Antibody variants against phosphoribosyl-AMP cyclohydrolase

Our target was phosphoribosyl-AMP cyclohydrolase, an enzyme of histidine biosynthesis. The site lay mainly along a helix rich in charged residues, with the loop that follows it and the neighbouring strands. The binder was an antibody Fv. Every structure and binding effect described here was predicted by computation, and none was measured.

The target sequence: MDKTIDDIDFEKSGGLVPVIVQDANTKEVLTLAYSNRESLELAKKTRKSWFYSRSRNKLWMKGEESGNTQEIKEILVDCDSDAIIYLVEPSGPACHTGERVCFHNELK

The starting antibody: VH: QVQLVQSGAEVKKPGASVKVSCKAFGYILTDYSMHWVRQAPGQGLEWVGWIYKSFGVTKYAQKFQGRVTMTRDTSISTAYMELSRLRSDDTAVYYCARDSDNEEYFIMDVWGQGTMVTVSS VL: DIQMTQSPSSVSASVGDRVTIACRASQDISNYLNWYQQRPGKAPQLLIYAADNLQSGVPSRFSGSGSGTDFTLTINSLQPEDFATYYCQQDRNLPLTFGGGTKLEIK

Computed backbone of the complex, before any changes:
Amino acid sequence: MDKTIDDIDFEKSGGLVPVIVQDANTKEVLTLAYSNRESLELAKKTRKSWFYSRSRNKLWMKGEESGNTQEIKEILVDCDSDAIIYLVEPSGPACHTGERVCFHNELK
Amino acid sequence: QVQLVQSGAEVKKPGASVKVSCKAFGYILTDYSMHWVRQAPGQGLEWVGWIYKSFGVTKYAQKFQGRVTMTRDTSISTAYMELSRLRSDDTAVYYCARDSDNEEYFIMDVWGQGTMVTVSS
Amino acid sequence: DIQMTQSPSSVSASVGDRVTIACRASQDISNYLNWYQQRPGKAPQLLIYAADNLQSGVPSRFSGSGSGTDFTLTINSLQPEDFATYYCQQDRNLPLTFGGGTKLEIK
């Protein structure tokens, strides 16, 4: 709320910031992705989870093809302005594998 | 002065395609998103879709998904909307409209003059 | 998709009258509502954005109000040049959607 997109330290991490996607009601962490300035601008303007894919060199919106979109209720910025949380209301599974959350495998 | 100038009226047969152009004056085309809106004779306004700034991400209304393509040629400051497999109910005036690039709102602040597309046998 | 309903579909009024046009959204759109004027044979022109902000160059006799689901465009002291069709349009979500329009006819 007290910060703008211009305050975000994209340069620290080579033009990207990590984005944690969290369920606004359950507080579960749904996934981790990355945003450049443009994907953050789109997320704020559309209130949908937009990200940047380094491997594909493109912007993408969660659920663009599947319909499992995520409505952003709030965008939180950390103290150093180098990480972001999208608090969302998901319309379906967050993981591309169909799981509700991406963090469903345990490291042993 | 910011201005959008569209190509002239088109008459097409069912099943054909049409490509409407929208030339931008007074600003850099890819600094702003572009909307396309249509209006059938005697009817209201209907959003067709938009193309986002320099990256060119597109979003189309569901009824046009698979039949519409929005593109730009930055070398001539021109946006395009192509609609394929035309039907008689695609007869309408097609407008391009610039998004104001407001951080929070989708504001269509500059409109082209419109291009009449008539689809008839 | 968010559906926008305008009323009335048409209205007849005299020069100098106060006219109100209503717009209702199918869900809460906060203040994400724009108003356009379209004169016969012309492209639409933006009048009001964000529910109540007048676009530059729009006469002060136009005003917008409302929030949530119910919105109103008001024209105070109707002038001959205000004979047009008026559309509301939500910009809360893509796809952007318009109301059905209100045709203002001057008696």

H: and L: mark the antibody's heavy and light chains, each numbered sequentially, and residues without a prefix belong to the target. At the start, CDR-H2 covered a patch around L42 and L59, CDR-H3 faced K44 and K45, and CDR-L3 reached R47 and E71. Each mutant was made from, and compared with, the best design so far, which we will call the reference.

The first mutant, H:E103->P in CDR-H3, was about level with the reference by the score. The glutamate had formed a salt bridge with K44, whereas proline only grazed E41 and K45, and the bridge from H:E103's light-chain neighbour L:R92 to E71 disappeared too. Neither bridge seemed decisive here, and the reference stayed.

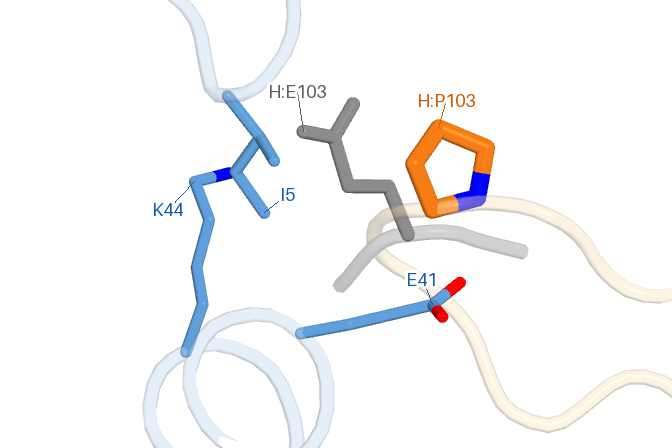
H:E103->P is shown with I5, E41 and K44, with the old side chain gray, the new one orange and target residues blue. These views use one predicted model apiece and draw its polar contacts as dashes; some don't hold up in repeat predictions, and the text doesn't count them.

With H:W50->S and L:Y32->R together, the modelled interaction got far weaker. The CDR-H2 tryptophan had rested against L42, and the CDR-L1 tyrosine had brushed R47. The mutant could not be placed reliably on the target. Losing a large nonpolar ring could have hurt, as could bringing a positive charge near R47, but we cannot separate the two.

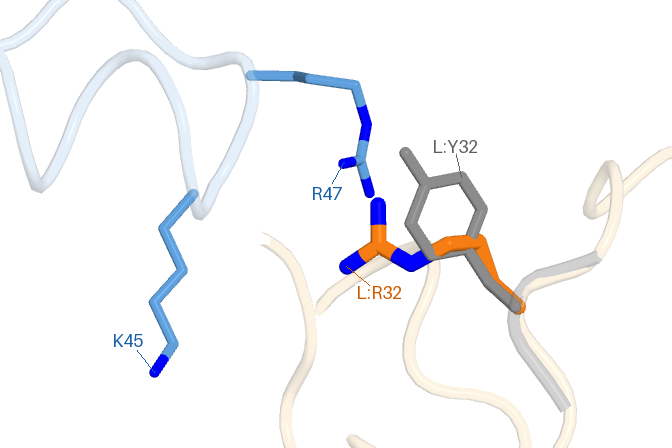
L:Y32->R is shown near K45 and R47, with the mutant laid onto the reference pose.

H:S33->D, in CDR-H1, was far superior by the score. Serine had made no consistent contact, while aspartate formed a salt bridge with K45. That lysine already paired with H:D99, so it apparently had room for a second acidic partner. This mutant became the reference.

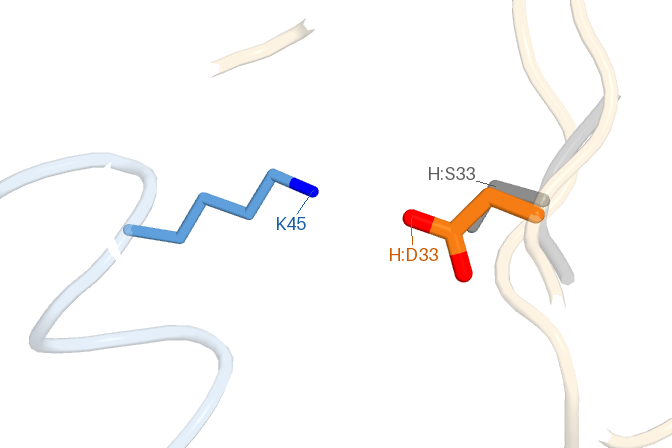
H:S33->D is shown beside the target's K45.

Next, H:F106->D in CDR-H3 made the modelled interaction far weaker. The phenylalanine had lain against K45, and with aspartate no dependable binding arrangement emerged. Remember that lysine carries its charge at the end of a hydrocarbon stalk. A ring can cover that stalk, which a small acid probably could not do.

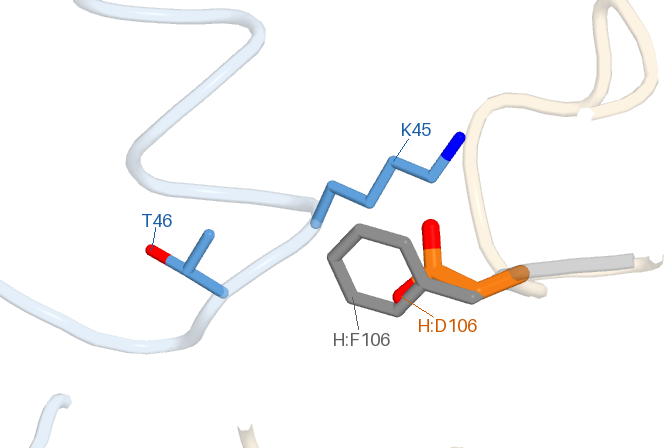
H:F106->D is overlaid on the reference pose, with K45 and T46.

The pair H:W50->F and H:E103->D was far inferior by the score. The original residues had supplied packing against L42 and a salt bridge to K44, and the mutant's position on the target was uncertain. Both substitutions kept the chemical class while shrinking the side chain, so size may have mattered, though neither was tested alone.

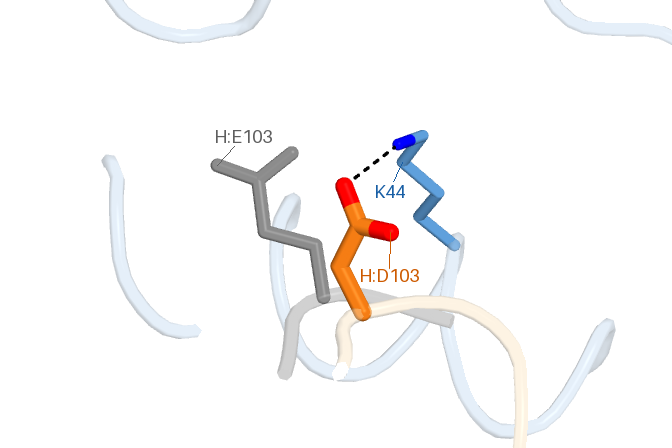
H:E103->D is shown with the target's K44.

After H:F55->N in CDR-H2, the modelled interaction was far weaker. The ring had packed against the target's E38, Y52 and L59, while asparagine only skimmed E38 and L59. Also lost were H:Y52's packing on E38, H:K53's bridge to E41 and the backbone hydrogen bond between H:Y105 and K45. The ring probably helped seat the wider interface.

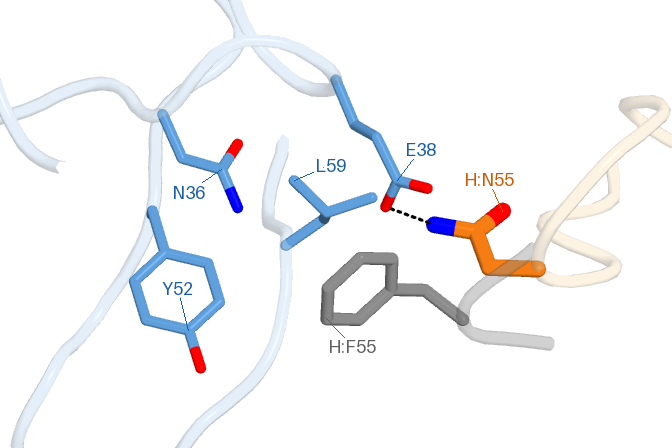
H:F55->N is shown among the target's N36, E38, Y52 and L59.

Combining H:D33->E with L:N93->L gave a mutant inferior by the score. Glutamate kept the bridge to K45 and also packed against it. In CDR-L3, leucine lightly touched T46, R47 and E71, where asparagine had just reached R47. Elsewhere, H:F106 gained packing on T46 and L:Y32 a hydrogen bond to R47. These contacts did not explain the decline.

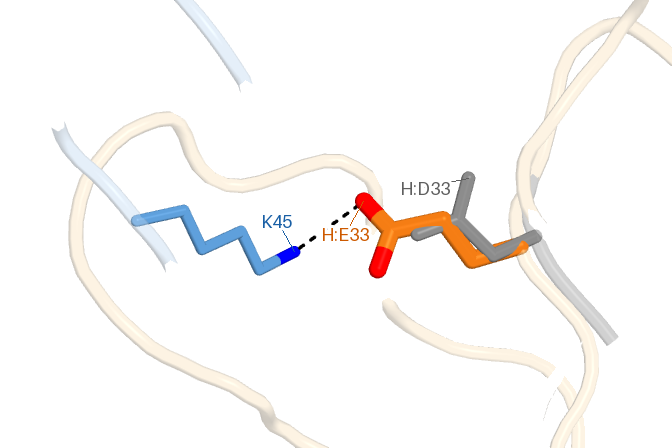
H:D33->E is drawn next to K45.

H:E103->P, now in the presence of H:D33, left the modelled interaction essentially unchanged. Proline traded the salt bridge with K44 for packing against the same residue. Again the charge at this position looked dispensable, and the reference kept its glutamate.

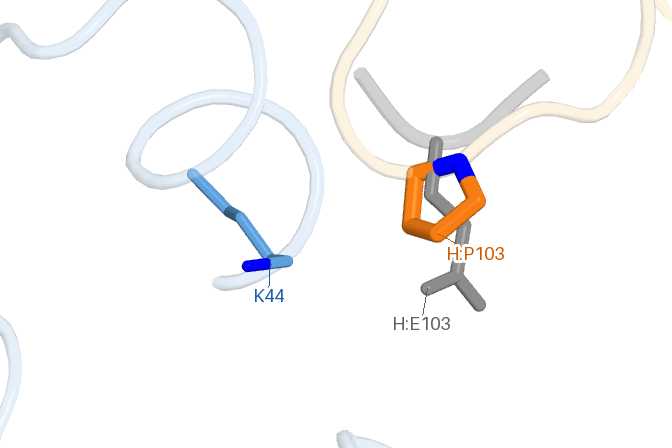
H:E103->P is drawn next to K44.

With L:N93->D, the modelled interaction got stronger. Asparagine's marginal contact with R47 became a salt bridge, and L:Y32 gained a hydrogen bond to the same arginine. Aspartate is almost the same size as asparagine, which points to charge as the likely benefit. The substitution joined H:D33 in the reference.

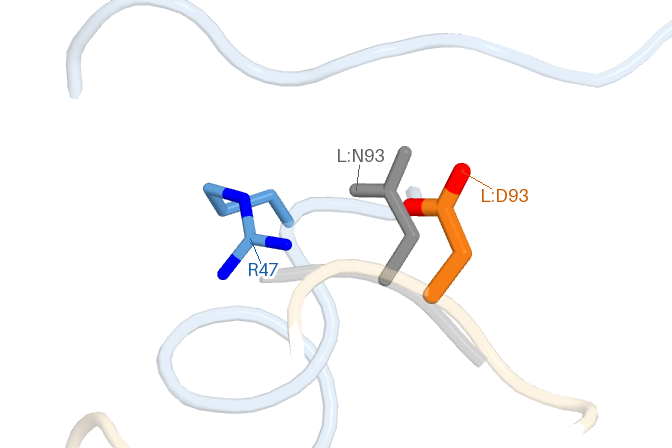
L:N93->D is shown with the target's R47.

H:D33->L was inferior by the score. Leucine lost the bridge to K45 and found no lasting contact. H:S54 and H:F55 gained hydrogen bonds to E38, but H:Y52 lost its packing on L59, H:E103 its packing on K44, and H:Y105 its backbone hydrogen bond with K45. Together with the serine comparison, this suggested that the position was valuable for its negative charge.

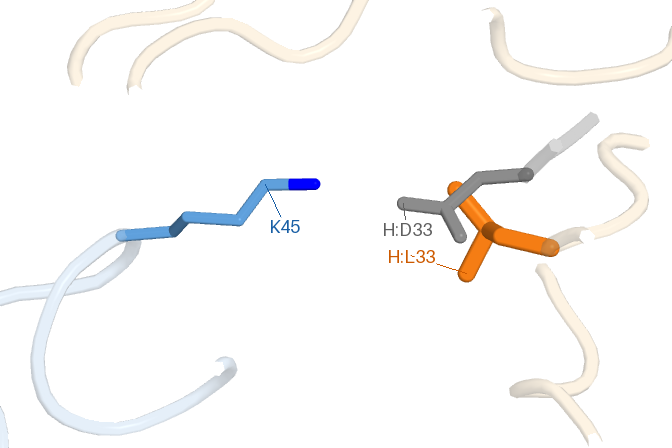
H:D33->L is shown alongside K45.

H:F106->D, repeated on the current reference, was again far inferior by the score. Here the ring had covered both K45 and T46, and aspartate once more left no trustworthy model of the complex. Being near a lysine was evidently not enough to make a position suit an acid.

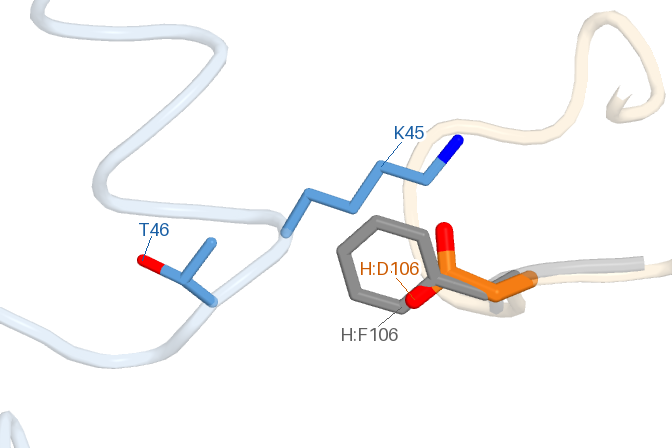
H:F106->D is shown with K45 and T46, the mutant superimposed on the reference pose.

The modelled interaction got weaker with H:S54->K in CDR-H2. Serine had scarcely met E38, and lysine packed against it without forming a salt bridge, while H:E103 lost its packing on K44. Perhaps the long side chain cost more to accommodate than the nearby opposite charge repaid.

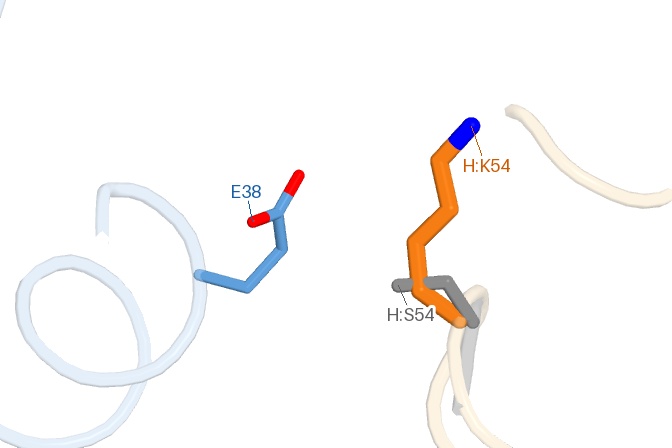
H:S54->K is shown beside the target's E38.

H:D99->E, in CDR-H3, came out far inferior by the score. Both acids bridged to K45, but the surroundings changed. H:W50 lost its packing on L42, and H:Y52 its packing on E38 and L59. H:F55 and H:V57 now met L42, and L:D91 gained a backbone hydrogen bond with R47. One extra methylene may have preserved the bridge at the expense of the aromatic fit.

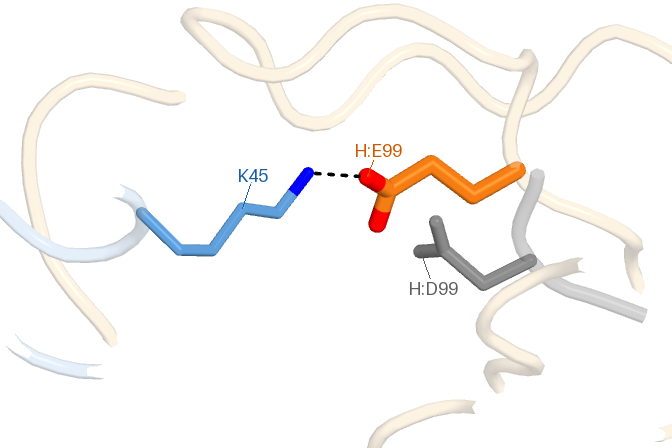
H:D99->E is drawn with the target's K45.

The mutant carrying H:Y52->F and H:E104->D was superior by the score. In CDR-H2, phenylalanine gave up tyrosine's hydrogen bond to E41 but still packed against E38, L42 and L59. In CDR-H3, glutamate had only brushed K45 and R47, whereas aspartate bridged to K44. The new bridge may have helped, as may removing a hydroxyl from a largely nonpolar patch. The credit belonged to the pair, and both entered the reference.

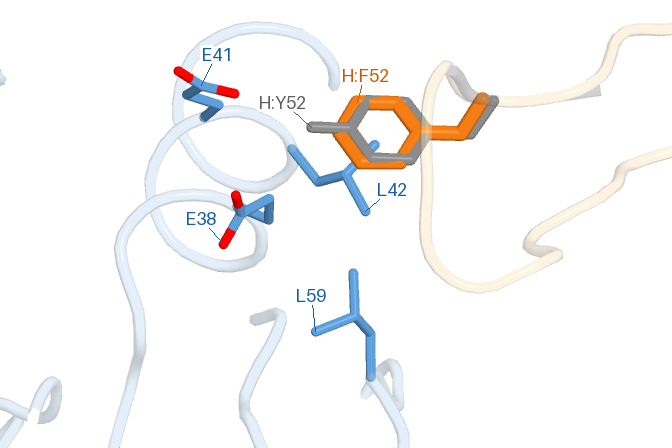
H:Y52->F is shown among E38, E41, L42 and L59.

H:K53->L made the modelled interaction far weaker. This CDR-H2 lysine had formed a salt bridge with E41, and leucine made no steady contact. New packing between H:K59 and the target's W50 did not compensate. With the tyrosine hydroxyl already gone, E41 was plausibly left without a polar partner.

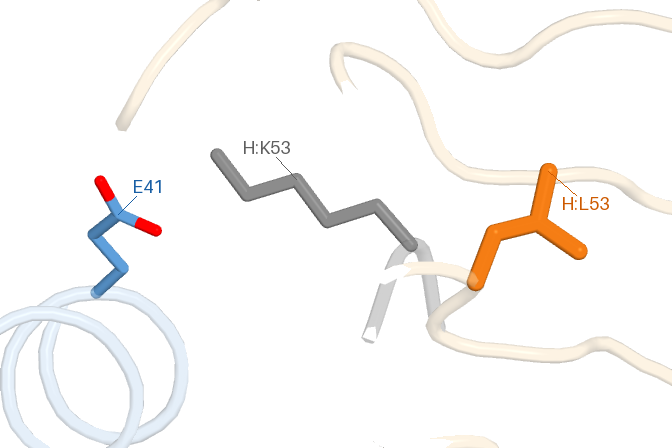
H:K53->L is shown with the target's E41.

H:F106->Y was far inferior by the score. Tyrosine still lay against K45 but lost the packing on T46, and L:Y32 lost both its hydrogen bond and its packing with R47. Contacts appeared between H:V57 and L42 and between H:E103 and I5. The added hydroxyl may have been too bulky or too polar for this spot, where aspartate had also fared poorly.

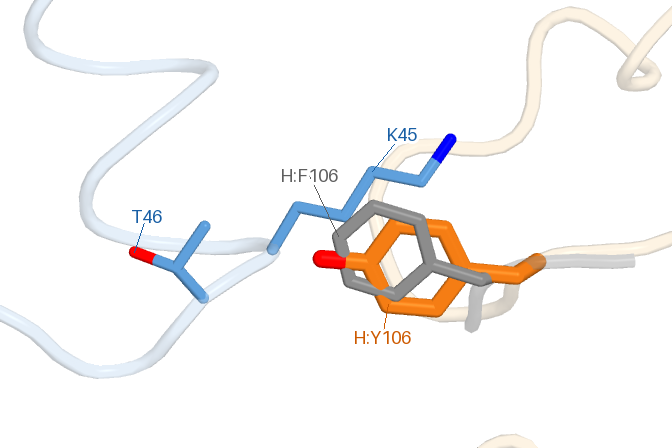
H:F106->Y is shown beside K45 and T46.

The best design overall therefore carried H:S33->D, H:Y52->F, H:E104->D and L:N93->D. It was far superior to the start by the score, and its interface was predicted with confidence.

Its sequence: VH: QVQLVQSGAEVKKPGASVKVSCKAFGYILTDYDMHWVRQAPGQGLEWVGWIFKSFGVTKYAQKFQGRVTMTRDTSISTAYMELSRLRSDDTAVYYCARDSDNEDYFIMDVWGQGTMVTVSS VL: DIQMTQSPSSVSASVGDRVTIACRASQDISNYLNWYQQRPGKAPQLLIYAADNLQSGVPSRFSGSGSGTDFTLTINSLQPEDFATYYCQQDRDLPLTFGGGTKLEIK

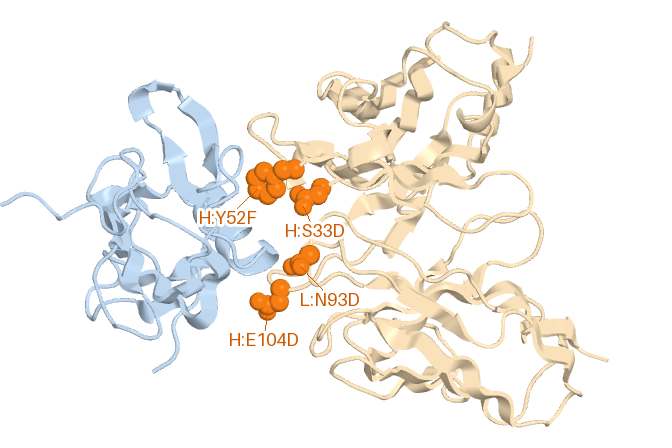
The whole final complex is shown with the target pale blue, the antibody pale orange and the side chains that differ from the start as orange spheres.

So what did this target want from a binder? The predictions favored acidic partners for its basic residues, with aspartates at H:33 and H:99 for K45 and at L:93 for R47. Aspartate at H:104 served K44, although it was tested only alongside phenylalanine at H:52. In the other direction, they favored lysine at H:53 to meet E41. Around these charges, the preferred design used H:W50, H:F52, H:F55 and H:V57 to cover the patch around L42 and L59, H:F106 to lie across K45 and T46, and L:Y32 to support R47.

The predictions argued against aspartate or tyrosine at H:106, asparagine at H:55, leucine at H:33 or H:53, lysine at H:54, and a longer acid at H:99. Both mutants that shrank H:W50 fared badly too, though each carried a second substitution. H:103 tolerated proline, but at H:99 and H:106 a single added methylene or hydroxyl was enough to make the modelled interaction far weaker.